The target was a DUF1876 domain-containing protein from Pseudonocardiaceae.

Target sequence: MARLAQWTMSVVLEENNGTTRARVRLGDDRGNHFDGIGLAHRGVDVARVPQVAGELAVARALTDLTEELLTAVAADIESVLGGPAFGSPSQSLAPLP

Starting antibody Fv, numbered sequentially along each chain: VH: QVQLQESGPGLVKPSETLSLTCTVSGFSVTSYDLHWVRQAPGKGLEWLGVIRTSGSTNYNTPFTSRLTISVDTSKNQFSLKLSSVTAADTAVYYCARSLRTAFRHWGQGTLVTVSS VL: EIVLTQSPDFQSVTPKEKVTITCRASQSVELDLHWYQQKPDQSPKLLIKHVDAPHSGIPSRFSGSGSGTDFTLTINSLEAEDAATYYCQQGYSSIVTFGQGTKLEIK

Computed backbone of the complex, before any changes:
């Protein structure tokens, strides 16, 4: 029987004083979450159009979220490898290509 | 996994050049902005400069005439050279990687003492 | 140069108390303000990024708030392991700066 896990993702944009801030939150159904934050500054970034600022902020937030997840993956792998000794390893823990 | 490791001489004579290397693993030196930060004994953190993915550098104002940060892509390393050192340059030196201006990964730090 | 001024410089605190550390910027850094924890003989560790977003693995008792020039790090119920020096850092300017640090000790 396959286990089903449902994670949710929410995106909120806020604009203040020419800066668009995106928060992308990835959460499990237990209240744990990861936050990615992205900023786009009018007059510093390429576009003044609000749609482009929003897209750029969200793209940057997704990049930040990815870094948060990889940090968690690295910590979880270290925890498993540093735990009680186990017999033969069943599989490599190397990342897939 | 992402790791940064500083290396270099722990003792440098005054007026000479302090030279440190940061060896990175788990990522390419060309893919992230890479920084040097130092901390004098008992003091706070002082940012020295950055080398960006574009290859451009930016240095903290007091160091613009003395500091060089460079990358060696073949060895997956980046380095710091600080010329004309004095006792005031005695510090723990950290290399660090940033994403979106936050320093997420730091080396363990290496103490450099400037003394005769 | 953007100067970050933390308050207090030092605080001795009883476990379970709420601790508030402030960081004031000499000019607006908008939301490019981050907080770090440094224990003796260790590298700094990122706590809170972009004002109020916890870094992965950071205990929920740590939170951040603020915008522009005035920022706050809050530890809601201090644990003994939280004895450390705390720094704010801005990344808004091309010249990065840190606050001078706030040392917390346990009574």
């Amino acid at each position: 029987m396959a286990r089903l896990a449902q994670w949710t993702m929410s995106v909120v944009l806020e604009e203040n004083n020419g800066t668009t801030r995106a928060r992308v939150r990835l959460g499990d159904d237990r209240g744990n979450h990861f936050d990615g934050i992205g900023l786009a500054h009018r007059g510093v970034d390429v576009a003044r159009v609000p749609q482009v600022a929003g897209e750029l902020a969200v793209a940057r937030a997704l990049t930040d979220l990815t870094e948060e997840l990889l940090t968690a993956v690295a910590a979880d792998i270290e925890s498993v490898l540093g735990g009680p000794a186990f017999g033969s390893p069943s599989q490599s823990l190397a990342p897939l290509p | 996994q992402v790791q940064l490791q500083e290396s270099g001489p722990g003792l440098v004579k005054p007026s000479e050049t302090l030279s440190l290397t940061c060896t990175v693993s788990g990522f390419s030196v060309t893919s992230y902005d890479l920084h040097w930060v130092r901390q004098a004994p008992g003091k706070g953190l002082e940012w020295l400069g950055v080398i960006r993915t574009s290859g451009s550098t930016n240095y903290n104002t007091p160091f613009t005439s003395r500091l060089t940060i460079s990358v060696d892509t073949s060895k997956n390393q980046f380095s710091l050279k600080l010329s004309s050192v004095t006792a005031a340059d005695t510090a723990v030196y950290y290399c660090a990687r940033s994403l979106r201006t936050a320093f997420r990964h730091w080396g363990q730090g290496t103490l450099v003492t400037v003394s005769s | 140069e953007i100067v970050l001024t933390q308050s207090p410089d030092f605080q001795s605190v009883t476990p379970k108390e709420k601790v508030t550390i402030t960081c004031r910027a000499s000019q607006s850094v908008e939301l490019d303000l981050h907080w770090y924890q440094q224990k003796p003989d260790q590298s700094p560790k990122l706590l809170i990024k972009h004002v109020d977003a916890p870094h992965s693995g950071i205990p929920s008792r740590f939170s951040g708030s603020g915008s522009g020039t005035d920022f706050t790090l809050t530890i809601n119920s201090l644990e003994a392991e939280d004895a450390a020096t705390y720094y704010c850092q801005q990344g808004y300017s091309s010249i990065v700066t840190f606050g001078q640090g706030t040392k917390l000790e346990i009574k």

All structures and effects below were computed, and none was confirmed by experiment.

## Step 1

The heavy-chain R104→K variant gave a gain in predicted affinity. In CDR-H3, arginine had formed salt bridges with D64 and E68 on a target helix. Lysine kept both and also reached target E67, pairing with its charge and packing against it. The slimmer cation probably fitted this acidic cluster better. K104 entered the baseline.

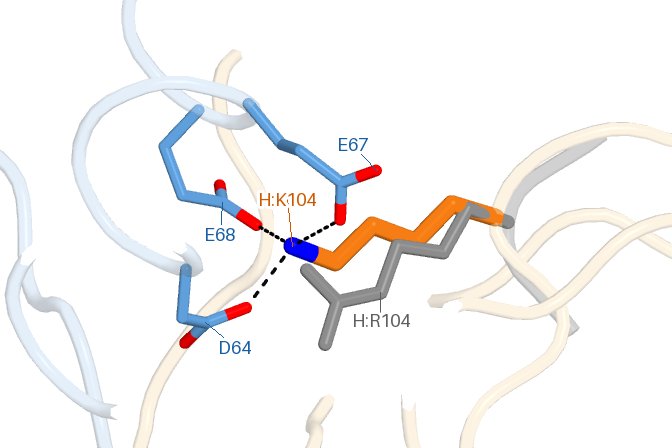
Heavy-chain R104→K beside target D64, E67 and E68, with the old side chain in gray, the new one in orange and target residues in blue. Throughout, dashed lines are the polar contacts of just the one model drawn; only those that persist from model to model count as bonds in the text.

## Step 2

Introduced together, heavy-chain R100→Y and light-chain E30→Q/G91→W were a predicted improvement for binding. Heavy-chain R100 had placed a positive charge close to target R60, whereas the neutral tyrosine lay against target R60, T63 and D64. Neighboring heavy-chain L99 also gained contact with D64.

Light-chain Q30, in CDR-L1, kept the hydrogen bond to target T19 but lost the one to H41. Light-chain position 91 made no stable contact before or after. Relief of charge repulsion was a plausible cause, although no replacement was tested alone. All three were carried forward.

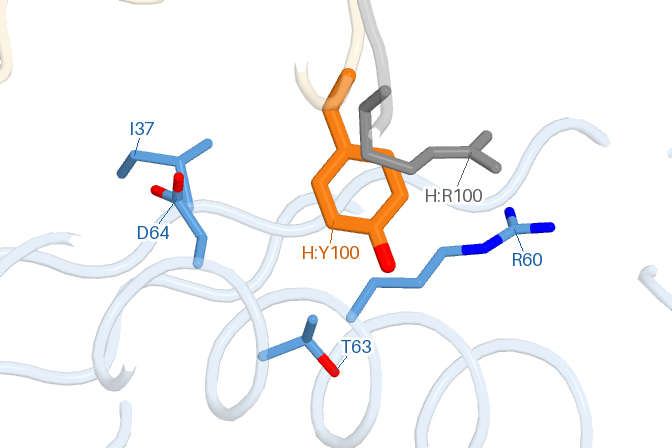
Heavy-chain R100→Y with target I37, R60, T63 and D64.

## Step 3

The expected effect of light-chain K49→T on affinity was strongly detrimental. This framework lysine had formed salt bridges with target D64 and E68 and a hydrogen bond to the backbone of D35. With threonine, the complex could not be modelled reliably. A short, neutral side chain presumably could neither reach these partners nor balance their charge. The baseline kept K49.

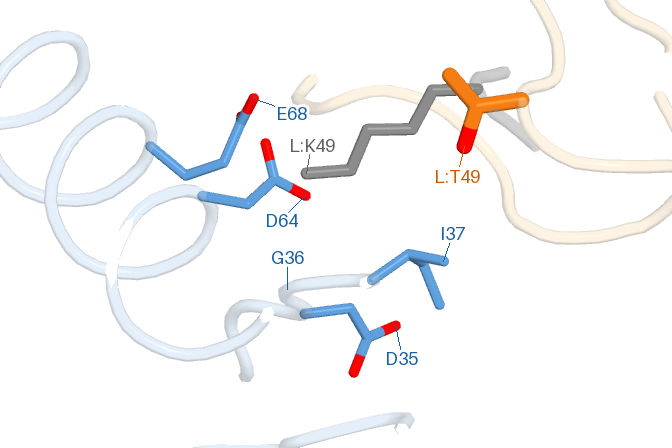
Light-chain K49→T with target D35, G36, I37, D64 and E68.

## Step 4

Compared with the baseline, light-chain P54→L was predicted to roughly preserve affinity. The CDR-L2 proline had only grazed target H33, D35 and E68, and leucine merely brushed E68. Neither side chain appeared to contribute much at this peripheral position, and the replacement was not adopted.

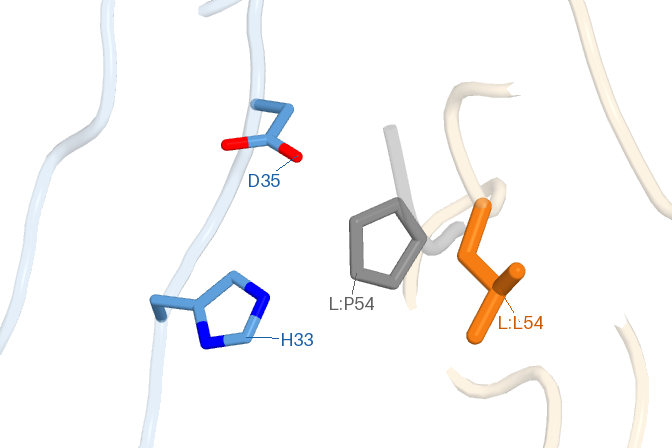
Light-chain P54→L near target H33 and D35.

## Step 5

The binder bearing heavy-chain K104→Q and light-chain H55→R/W91→G was predicted to engage the target far less tightly than the baseline. Heavy-chain Q104 offered a hydrogen bond to target D64 in place of salt bridges with D64, E67 and E68. Light-chain R55 exchanged histidine's hydrogen bond and packing at target E68 for a salt bridge there and a hydrogen bond to T71.

Light-chain position 91 still lacked a lasting contact, and light-chain Q30 lost its bond to target T19. Removing the lysine's charge may have mattered, but its share could not be separated. The set was discarded.

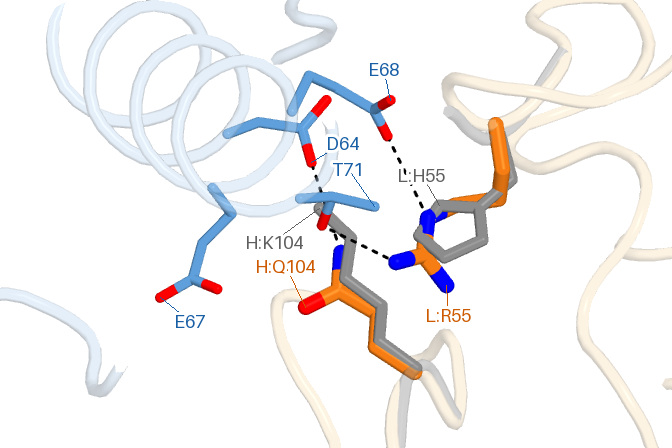
Heavy-chain K104→Q and light-chain H55→R with target D64, E67, E68 and T71, the old binder overlaid on the new pose.

## Step 6

When heavy-chain H105→Y and light-chain D52→M/H55→K were made, predicted binding fell sharply. Heavy-chain H105 had only skimmed target E67 and T71. In CDR-L2, however, D52 had paired with target R21 and R23, and H55 had hydrogen-bonded to target E68. No dependable bound structure emerged, so disruption of these light-chain contacts remained only a possible explanation. The baseline stood.

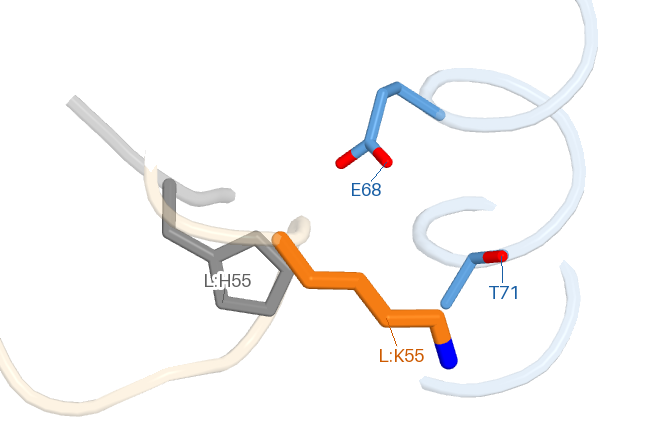
Light-chain H55→K with target E68 and T71.

## Step 7

The variant with heavy-chain L99→R/K104→L and light-chain L31→V showed a large loss in predicted affinity. Heavy-chain R99 retained packing against target D64 and E67 and added a salt bridge to E67. Heavy-chain L104, however, gave up all the lysine's salt bridges, and Y100 lost contact with target T63. Light-chain V31 rested on target R21 as leucine had. The new charge apparently did not compensate for placing a hydrocarbon beside the acidic cluster. None of the three was kept.

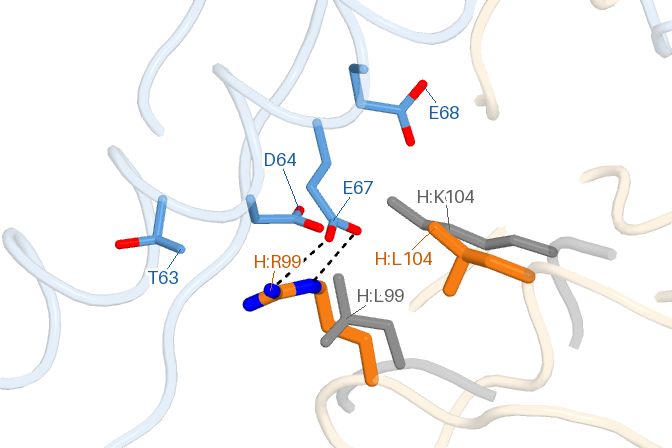
Heavy-chain L99→R/K104→L with target T63, D64, E67 and E68.

## Step 8

Introduced alone, heavy-chain L99→N was a major setback for modelled binding. Leucine's packing against target D64 and E67 gave way to a hydrogen bond with E67. Heavy-chain Y100 stopped packing against target T63 and D64, and light-chain K49 against E68. New light-chain contacts with target N17, L39 and H41 did not offset this. Leucine seemed to help seat its neighbors on the helix, and it stayed in the baseline.

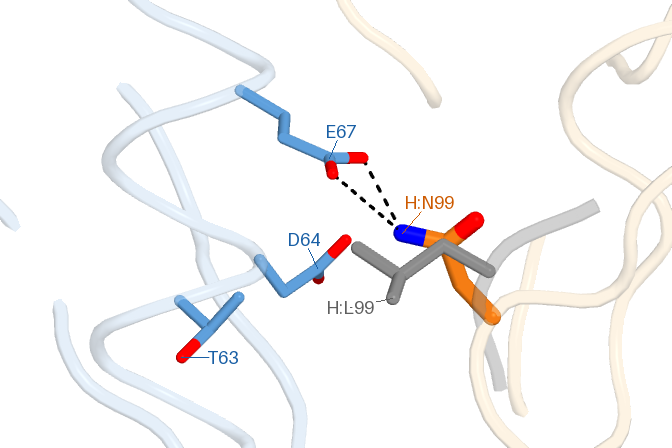
Heavy-chain L99→N with target T63, D64 and E67.

## Step 9

The computed effect of heavy-chain S31→W on affinity was beneficial. The CDR-H1 serine had made no persistent contact, whereas tryptophan lay along Q91, S92, L93 and A94 in the target's C-terminal loop. Heavy-chain Q1 also gained contacts with target F86, G87 and S90, although heavy-chain L99 lost its packing against D64. The broad indole ring likely gave the loop a surface to settle on, extending the interface. W31 joined the baseline.

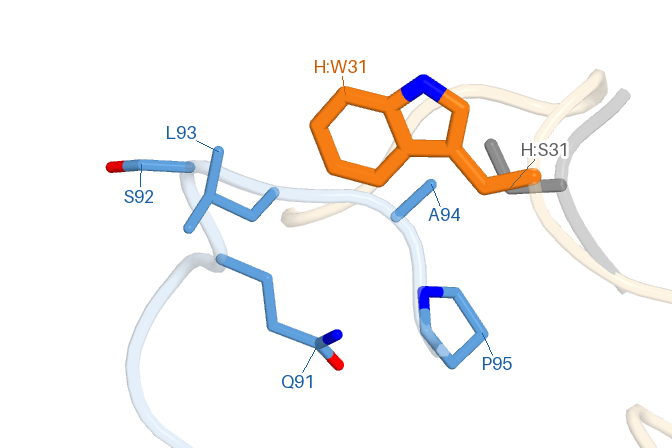
Heavy-chain S31→W with target Q91, S92, L93, A94 and P95.

## Step 10

Relative to the baseline, heavy-chain F27→N/W31→V with light-chain L31→S was predicted to reduce affinity. Heavy-chain V31 lost the tryptophan's contacts with the target loop, and N27 lost a marginal contact with target Q91. Light-chain S31 only grazed target R21 and L39, where leucine had packed against R21. The binder shifted, bringing heavy-chain V29 onto target T66 and E67 while the heavy-chain N-terminus lost loop contacts. The smaller side chains probably offered too little packing surface, and they were not retained.

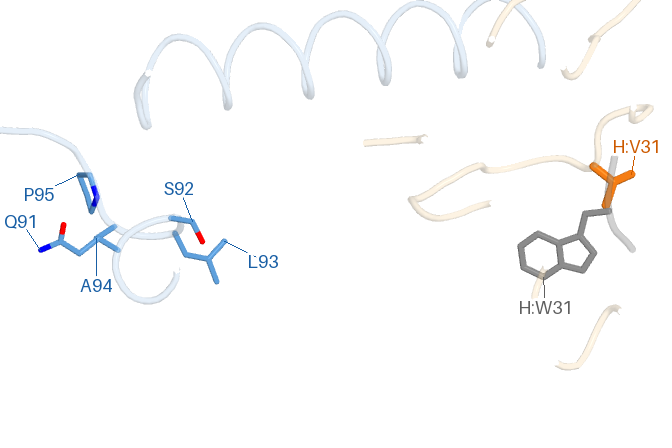
Heavy-chain W31→V with target Q91, S92, L93, A94 and P95.

## Step 11

The binder bearing light-chain D52→Q was expected to hold the target much less tightly than the baseline. Aspartate had formed salt bridges with R21 and R23 on a target strand, while glutamine scarcely reached R21. Heavy-chain Q1 also lost its loop contacts. Because glutamine is polar but neutral, the result suggested that this basic patch called for a negative charge. D52 was kept.

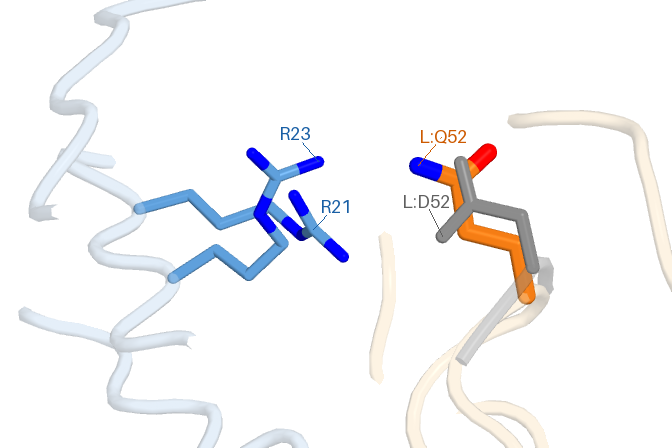
Light-chain D52→Q with target R21 and R23.

## Step 12

With heavy-chain Y32→I/Y100→R and light-chain S56→K, computed binding dropped steeply. Heavy-chain Y32 had hydrogen-bonded to target E67 and Q91, and Y100 had linked the target helix to the backbone of L96. Light-chain S56 had bonded to target E68 and packed against T71. The variant could not be placed on the target with confidence. Renewed repulsion from target R60 was possible, but so was damage at either other site. The baseline was unchanged.

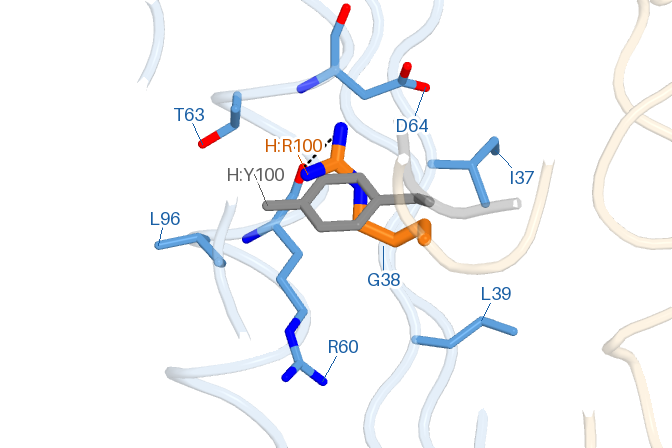
Heavy-chain Y100→R with target I37, G38, L39, R60, T63, D64 and L96.

## Step 13

The light-chain H55→R variant gave a loss in predicted affinity. As in step 5, histidine's hydrogen bond and packing at target E68 became a salt bridge, with an added hydrogen bond to T71. Contacts around target E67 also rearranged: heavy-chain Y32 let go of it, while heavy-chain K104 and H105 engaged it. K104 lost its bond to the backbone of target D64. The longer arginine may have disturbed a well-fitted network despite its complementary charge. H55 remained.

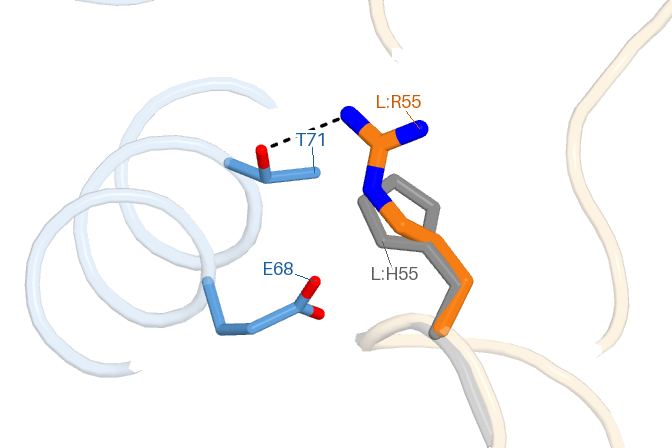
Light-chain H55→R with target E68 and T71.

## Step 14

In combination, heavy-chain Y100→F and light-chain H55→R/W91→G were a severe setback for predicted binding. Phenylalanine preserved packing against target R60, T63 and D64 but, lacking the hydroxyl, lost the bond to the backbone of L96. Light-chain R55 behaved as before, position 91 again had no stable contact, and heavy-chain Q1 released the target loop. The loss exceeded that of H55→R alone, implying a cost from one or both other replacements. The set was rejected.

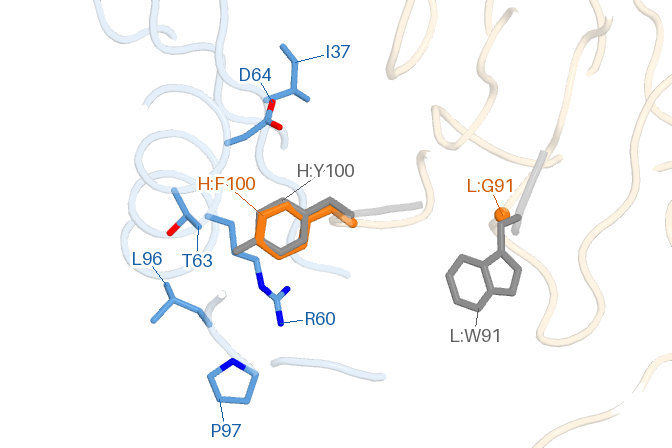
Heavy-chain Y100→F and light-chain W91→G with target I37, R60, T63, D64, L96 and P97.

## Step 15

The predicted effect of heavy-chain Y100→W and light-chain K49→Y/H50→Q on affinity was highly detrimental. Heavy-chain W100 bonded to the backbone of target R60 instead of L96 and no longer packed against D64. Light-chain Y49 replaced the salt bridges to target D64 and E68 with hydrogen bonds and lost the bond to D35. Light-chain Q50 lay against target I37 and L39 but lacked the backbone hydrogen bond with R21.

Heavy-chain Q1 again lost the loop. A cost from neutralizing light-chain position 49 would agree with step 3, though it was not isolated here. These replacements were dropped.

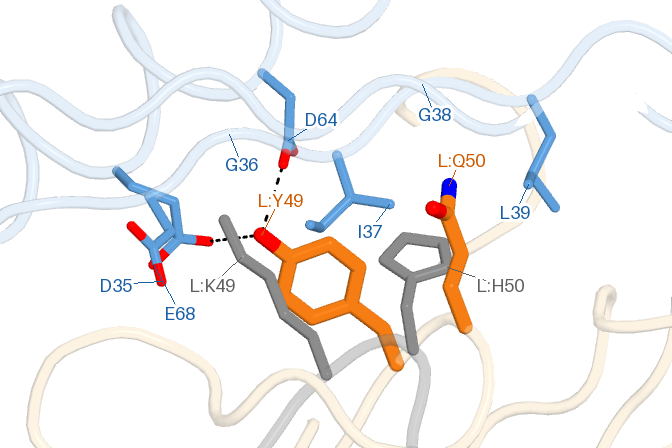
Light-chain K49→Y/H50→Q with target D35, G36, I37, G38, L39, D64 and E68.

## Final design

The best design was the baseline established in step 9, with far better predicted binding than the start. It carried heavy-chain S31→W/R100→Y/R104→K and light-chain E30→Q/G91→W.

Final sequence: VH: QVQLQESGPGLVKPSETLSLTCTVSGFSVTWYDLHWVRQAPGKGLEWLGVIRTSGSTNYNTPFTSRLTISVDTSKNQFSLKLSSVTAADTAVYYCARSLYTAFKHWGQGTLVTVSS VL: EIVLTQSPDFQSVTPKEKVTITCRASQSVQLDLHWYQQKPDQSPKLLIKHVDAPHSGIPSRFSGSGSGTDFTLTINSLEAEDAATYYCQQWYSSIVTFGQGTKLEIK

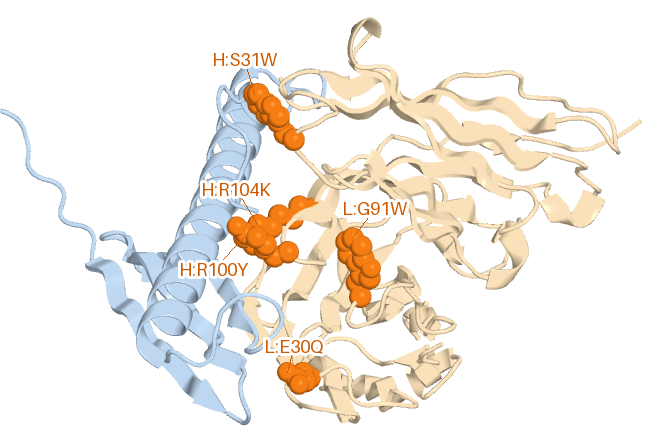
The whole final complex, with the target in pale blue, the binder in pale orange and side chains that differ from the start as orange spheres.

The predictions favored complementary charge at two patches. At the target's acidic helix (D64, E67, E68), they favored lysines at light-chain 49 and heavy-chain 104, alongside the unvaried heavy-chain R97. At target R21 and R23, they favored aspartate at light-chain 52.

Around these charges, they favored close packing: leucine at heavy-chain 99 and histidine at light-chain 55 against the helix, and a large aromatic at heavy-chain 31 against the C-terminal loop. Tyrosines at heavy-chain 32 and 100 joined helix and loop, although support for them came only from combined replacements. The contacts did not explain any role for light-chain W91.

The predictions argued against neutralizing the salt-bridging residues, shrinking the packing side chains and, less certainly, placing a positive charge beside target R60. They also disfavored adding cations simply because the helix was acidic, since arginine at light-chain 55 formed a new salt bridge and still lowered predicted affinity.